Mutations in a minibinder designed against a Spirosoma LuxR-family transcriptional regulator

Target sequence: MMQLPARLPVDGQYMTPRESEIVWLYAQGLSATQIAERLNVSSKTINRHCENIRARFGLRGYHALLQFALKIRPELEKWVNSPIKMGKLAY

Starting binder sequence: MKPKYEIEVEQLGKNYYEIVLVMENVSEEIVEEIEKRLKAPEYRSLEADPYPVKYGDVLGIAVHLFSKKNVEIMEKVVKEIVKEVLQ

Predicted structure:
Amino acid sequence: MMQLPARLPVDGQYMTPRESEIVWLYAQGLSATQIAERLNVSSKTINRHCENIRARFGLRGYHALLQFALKIRPELEKWVNSPIKMGKLAY
Amino acid sequence: MKPKYEIEVEQLGKNYYEIVLVMENVSEEIVEEIEKRLKAPEYRSLEADPYPVKYGDVLGIAVHLFSKKNVEIMEKVVKEIVKEVLQ
């Protein structure tokens, strides 16, 4: 049985690898436009991810996503540096 | 050894989905080819966000999508592409 890709546990929820990447880039000081360019997707796509991340974690306020990214930076650093990312299924 | 693959679709939230293609016994070049095809201009209207994933010896592509209609279309596209590439 094949394994699913690892997800990052945060505050009793999970982020997909793509979501973790986006939040990590925000913690590095990139704007939504810069993240979109880095990942070769539209800014609309980044905004959709951010909207869904905010909804999942109950983030409200003008700078809430950046504040969240900075709050969880230690977990993001572990995730970025991990040779194996934890997921729902591991084998 | 012959390539094996699995495809799963997950709803992560309202209008927020992920298709996960995982493959065994494939090279990184195969993953790159599949990703390239998924990023083709003809699929741009689906607003898909494909990205490579790796977990141990398992390689794959995950694709975020933002509507149920587009998920249903993209799942068929992923199936067609993987069959063509692993042929």
């Amino acid at each position: 049985m094949m394994q699913l890709p690892a997800r990052l546990p945060v505050d009793g929820q999970y982020m997909t690898p793509r979501e973790s990447e986006i939040v990590w880039l925000y913690a590095q000081g990139l704007s939504a436009t810069q993240i979109a360019e880095r990942l070769n997707v539209s800014s609309k796509t980044i905004n959709r991810h951010c909207e869904n991340i905010r909804a999942r974690f109950g983030l409200r306020g003008y700078h809430a996503l950046l504040q969240f990214a900075l709050k969880i930076r230690p977990e993001l650093e572990k995730w970025v540096n991990s040779p194996i990312k934890m997921g729902k299924l591991a084998y | 050894m012959k390539p094996k693959y699995e495809i799963e679709v997950e709803q992560l939230g309202k209008n927020y989905y992920e298709i996960v293609l995982v493959m065994e016994n494939v090279s990184e070049e195969i993953v790159e080819e599949i990703e390239k095809r998924l990023k083709a201009p003809e699929y741009r209207s689906l607003e898909a966000d494909p990205y490579p994933v790796k977990y141990g010896d398992v390689l794959g592509i995950a694709v975020h999508l933002f509507s149920k209609k587009n998920v249903e279309i993209m799942e068929k596209v992923v199936k067609e592409i993987v069959k063509e590439v692993l042929q």

All structures and binding outcomes here come from prediction, not measurement.

The first variant is Y51Q+V53I. On binder strand 3, Y51 lies against target P17 and R18, and V53 against target P5. With both mutations in place, predicted binding is far weaker than for the starting design. I53 keeps the P5 contact, while Q51 gains hydrogen bonds to target R18 and E21 but leaves P17. These bonds may be poor compensation for an aromatic ring against proline.

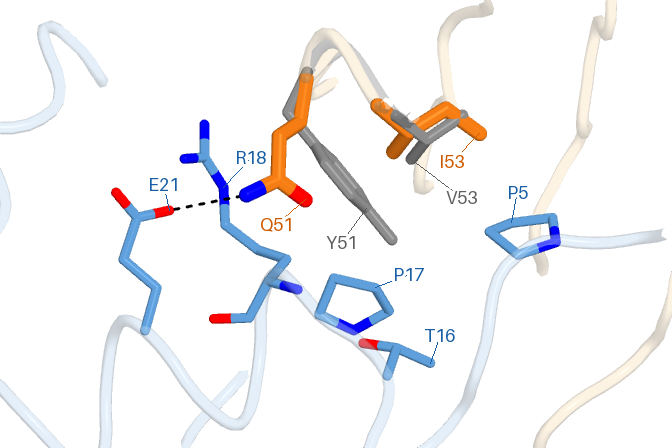
Y51Q+V53I near target P5, P17, R18 and E21, with old side chains gray, new ones orange and target residues blue. Each close-up shows one of several predicted models, with close polar atoms joined by dashes; a bond that most other predictions lack is treated as absent in the text.

E6M+E24I+D49W replaces two glutamates touching target M2 and a strand 3 aspartate that pairs with target R18 and hydrogen-bonds to H49. The predicted result is far worse. No reliable complex emerges, plausibly because tryptophan brings bulk and no charge to a polar site.

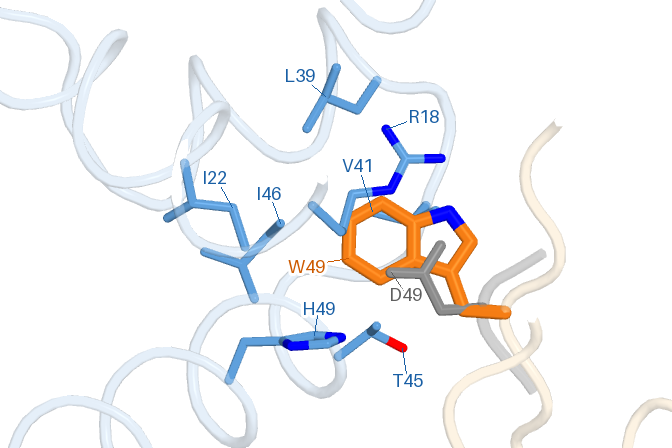
D49W near target R18, T45 and H49.

L12Y+D49N+F66W alters the same aspartate, a peripheral strand 1 leucine, and loop residue F66, which rests on target T45, R48 and H49. Carrying these mutations, the binder is severely impaired in predicted binding. Its placement is uncertain; the lost charge or either larger ring could be responsible.

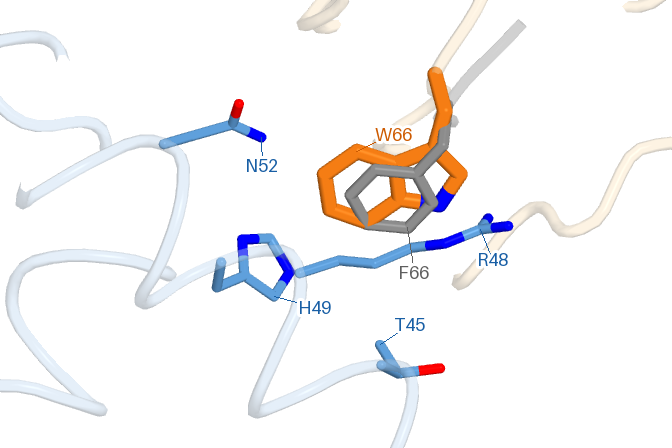
F66W near target T45, R48 and H49.

K4Y+F66T changes that phenylalanine and a strand 1 lysine that grazes target M2. Binding is predicted to be much weaker. Y4 packs against M2, but T66 reaches only target R48, and binder H64 loses target T16 and R18. Threonine is probably too small to cover this helical surface.

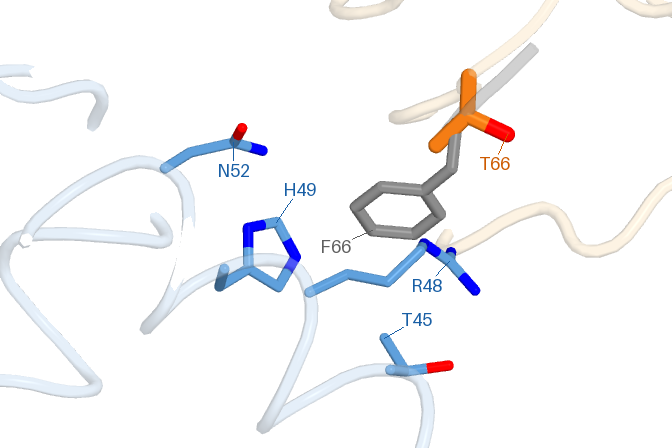
F66T near target T45, R48 and H49.

V22A+F66R+L86K changes F66 again, along with V22, which touches target M2 from strand 2, and L86, outside the interface. In short, the prediction is far worse. The model finds no dependable arrangement, and repulsion between binder R66 and target R48 may contribute.

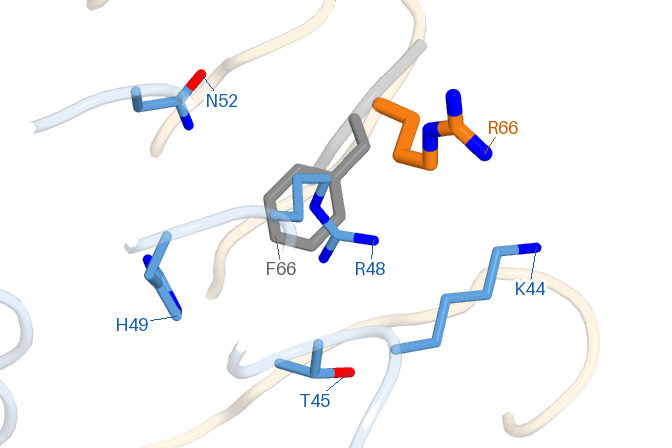
F66R near target K44, R48 and H49.

E47Y+V58Q replaces a loop glutamate salt-bridged to target R48 and a strand 4 valine that skims target Q3. Predicted binding is heavily impaired. The complex is again poorly defined, possibly because tyrosine cannot balance the basic patch around R48.

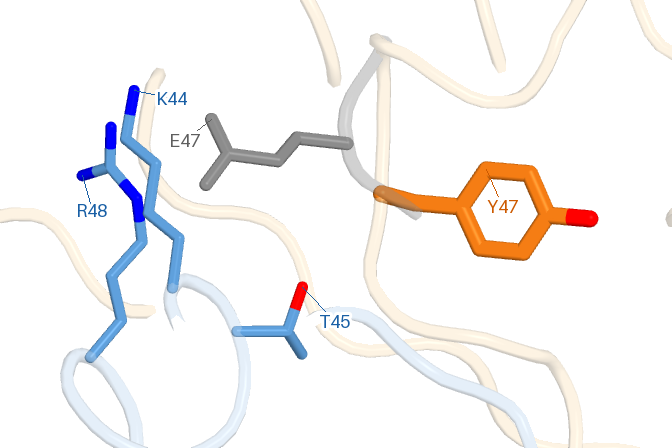
E47Y, superimposed on the earlier pose, near target K44, T45 and R48.

E8A+V22L+E47Q changes binder residues touching target L4, M2 and R48, respectively. With these in place, modelled binding is weaker. A8 loses L4, L22 hardly reaches M2, and Q47 touches target K44 but holds R48 by a neutral hydrogen bond. Both reduced packing and the missing salt bridge probably cost something.

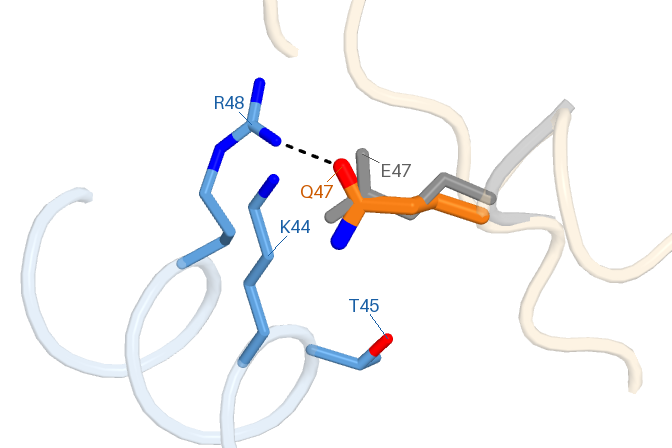
E47Q near target K44, T45 and R48.

Y51F+Y55K alters two strand 3 tyrosines, one on target P17 and R18, the other on target Q3, A6 and I84. In a word, the prediction is worse. F51 trades P17 for target M86, and K55 retains only Q3. Thinner coverage of the target is a likely cause.

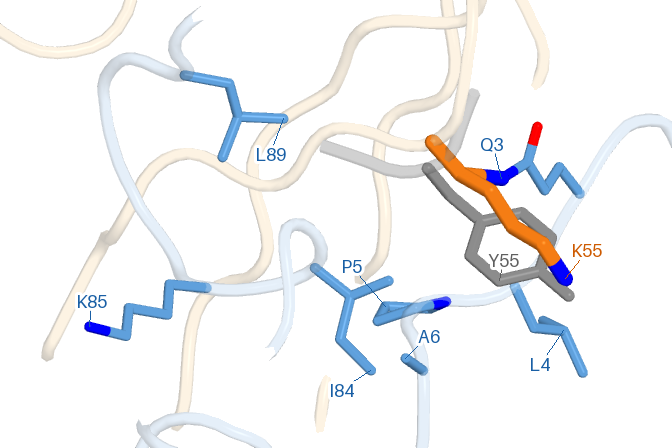
Y55K near target Q3, A6 and I84.

E8F+E24K replaces glutamates on strands 1 and 2 that touch target L4 and M2. Carrying this pair, the binder is improved in predicted binding, and it becomes the working design. Both contacts persist, while binder Y55 gains a hydrogen bond to target Q3 and V58 packs against M2. Phenylalanine probably suits the nonpolar L4 better than a carboxylate, although K24 may also help.

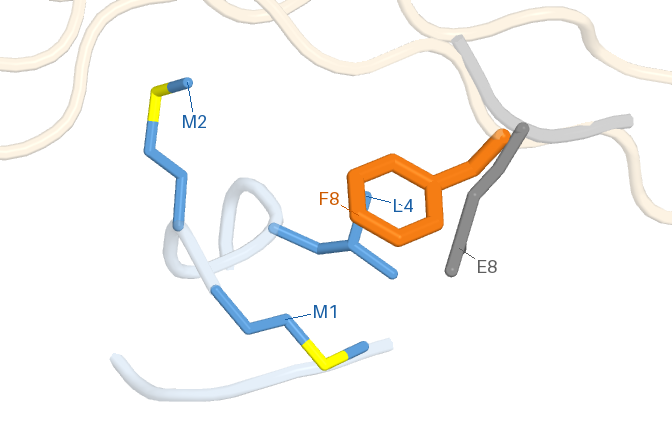
E8F near target M1, M2 and L4.

D49E+Y51R+F66A changes three residues that together cover target P17, R18, T45, R48 and H49. Predicted binding is far weaker than for the working design. No credible pose remains. The variant removes two rings, lengthens the acid and puts a positive charge near R18, any of which could disrupt the fit.

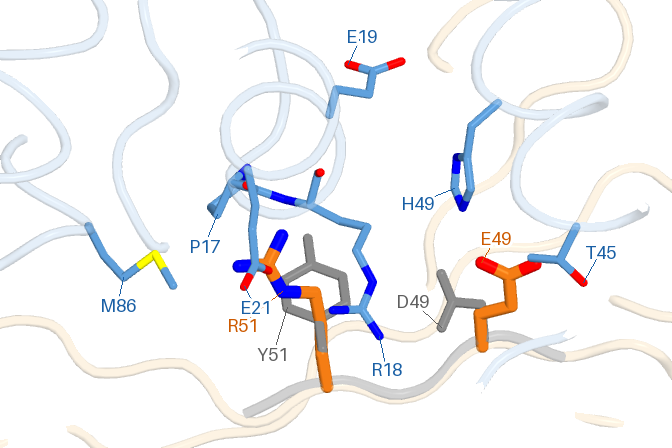
Y51R+D49E, superimposed on the earlier pose, near target P17, R18 and H49.

K14R+P52N changes a loop lysine and a strand 3 proline that only brush target N52 and M86, respectively. The computed effect is neutral, and the working design stays. R14 finds no steady partner, and binder N52 grazes target K88 and L89. Both positions appear peripheral, and the accompanying loss of binder contacts from Y55 to Q3 and V58 to M2 is tolerated.

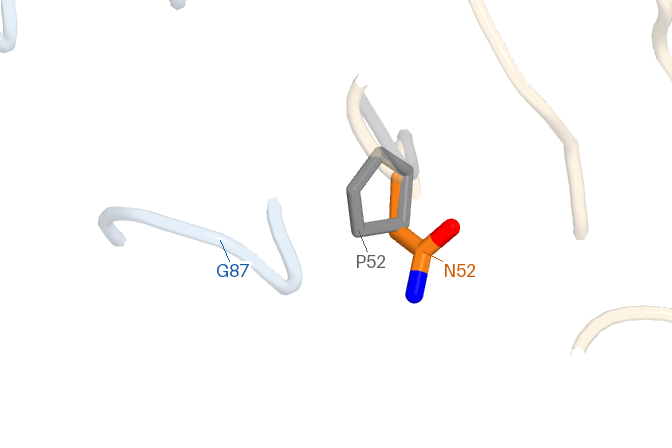
P52N near target G87.

M23Y+H64S replaces a strand 2 methionine at the edge of target M2 and a strand 4 histidine that hydrogen-bonds to target T16 and touches R18 and H49. Predicted binding is essentially unchanged, and neither mutation is kept. Y23 makes no lasting contact and S64 only skims H49. Binder Y16 loses its bond to target E19 but forms one to T16, perhaps substituting for the histidine.

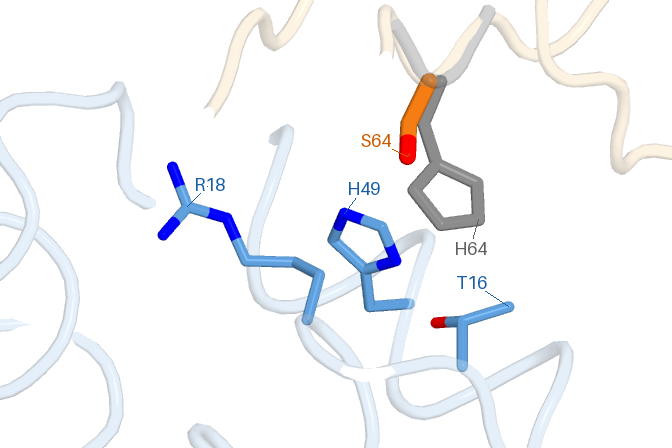
H64S near target T16, R18 and H49.

K4G+E6L+K24R alters three residues around target M2, including E6, which hydrogen-bonds to its backbone and also touches target M1. With these in place, expected binding is much weaker. L6 hardly touches M2, and G4 and R24 have no stable partners. Binder Y55 and V58 also lose contacts nearby, suggesting a looser hold on the target's N-terminus.

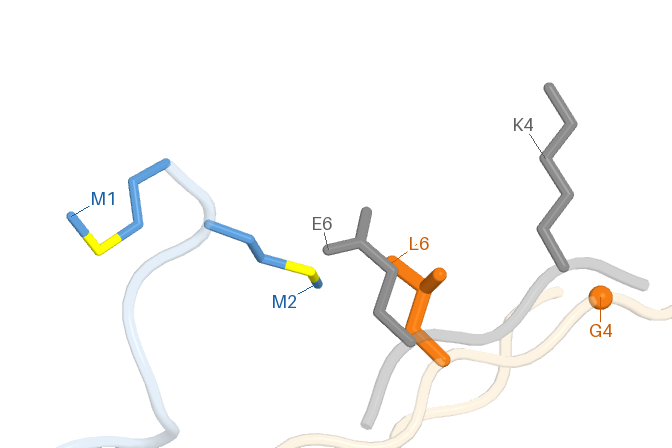
E6L+K4G near target M1 and M2.

E32K+E35K+Y55Q changes two helix 1 glutamates without steady target contacts and the tyrosine touching target Q3, M86 and G87. The prediction is better, and all three mutations enter the working design. Q55 lies against target P5 and hydrogen-bonds to the A6 backbone, which K55 does not achieve. Binder K32 reaches target Y91, P52 meets L89, and K39 bonds to the N40 backbone. The gain may come from the amide's fit, the charge reversals or both.

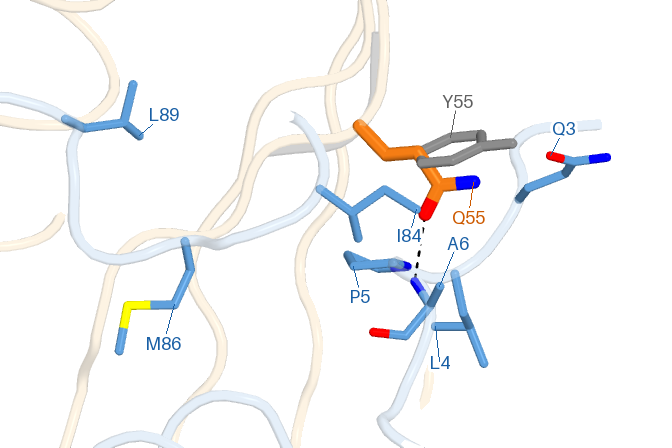
Y55Q near target Q3, P5 and A6.

F8Y+L12Q+Y16F alters the ring on target L4, the leucine near target R7, T16 and R56, and a strand 2 tyrosine hydrogen-bonded to target E19 and H49. The binder is greatly impaired in predicted binding. Y8 and F16 preserve their packing and Q12 stays marginal, but F16 lacks the bonding hydroxyl, a likely contributor. Binder E18 and H64 also lose interactions with target T16.

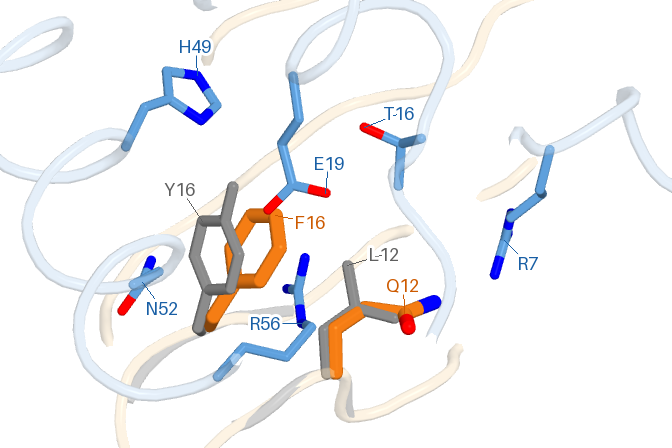
Y16F+L12Q near target T16, E19, H49 and R56.

P50A+K54S changes two strand 3 residues, a proline grazing target R18 and a lysine resting on target L89. Modelled binding is about the same, so the pair is not retained. A50 remains marginal, S54 only brushes target I84, K85, M86 and L89, and binder K39 loses its bond to N40. Neither original side chain appears essential.

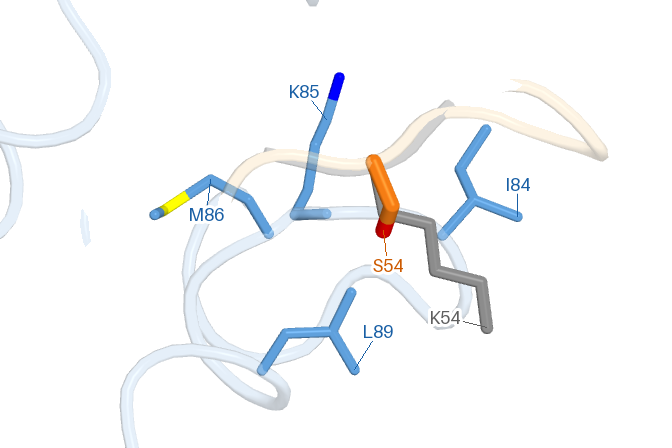
K54S near target I84, K85, M86 and L89.

K54S+A62G replaces the same lysine on target L89 and a strand 4 alanine with no steady target contact. In a word, the prediction is better, and both mutations are kept. S54 forms a backbone-to-backbone hydrogen bond with target K85, and binder L12 settles against target T16 and R56. G62 itself makes no steady contact. Since K54S is neutral alongside P50A, the gain seems to depend on context, perhaps a small shift of the sheet.

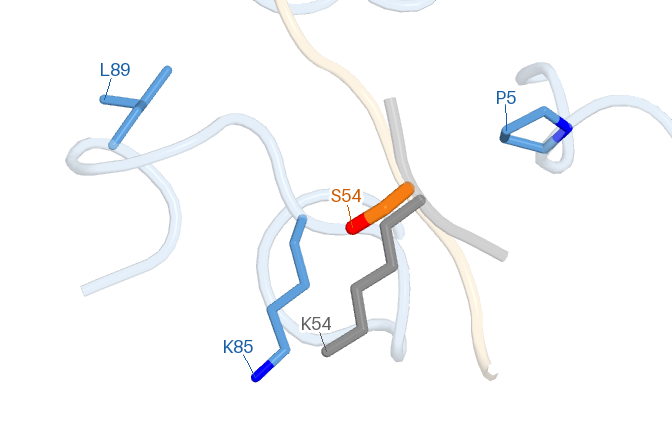
K54S near target P5, K85 and L89.

This last variant is the best overall. It carries E8F+E24K+E32K+E35K+K54S+Y55Q+A62G and is predicted to bind far better than the starting design, with a confidently modelled interface.

Final binder sequence: MKPKYEIFVEQLGKNYYEIVLVMKNVSEEIVKEIKKRLKAPEYRSLEADPYPVSQGDVLGIGVHLFSKKNVEIMEKVVKEIVKEVLQ

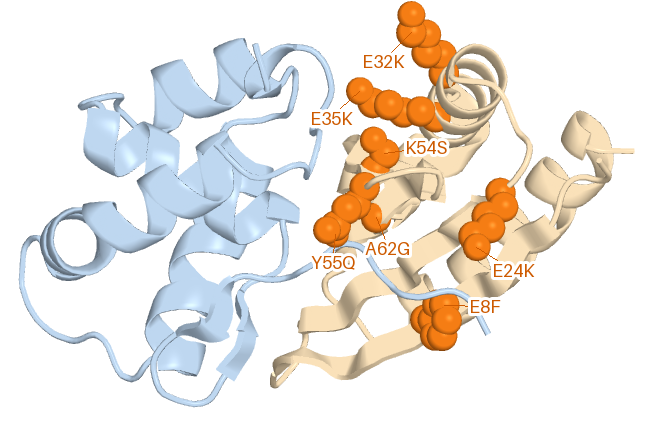
The final complex, with the target pale blue, the binder pale orange and side chains that differ from the start as orange spheres.

The predictions favor a binder that meets this target's arginines with acids: E10 and E18 for R7, D49 for R18, and E47 for R48 and K44. They also favor aromatic side chains at the helical site, with binder Y51 on target P17 and R18, F66 on target T45, R48 and H49, and Y16 offering its hydroxyl to target E19 and H49. The target's flanking loops appear to suit nonpolar packing combined with backbone hydrogen bonds. Binder F8, V20, V22 and V53 provide the packing, while E6, S54 and Q55 bond to target M2, K85 and A6, respectively.

Binder positions 14, 23, 50, 52 and 64 tolerate the replacements tried. The changes to avoid are removing the charge at 47 or 49, replacing Y51 or F66, dropping the Y16 hydroxyl, and weakening the hold on the target's N-terminus. Because every variant combines mutations, these preferences for individual positions remain inferences.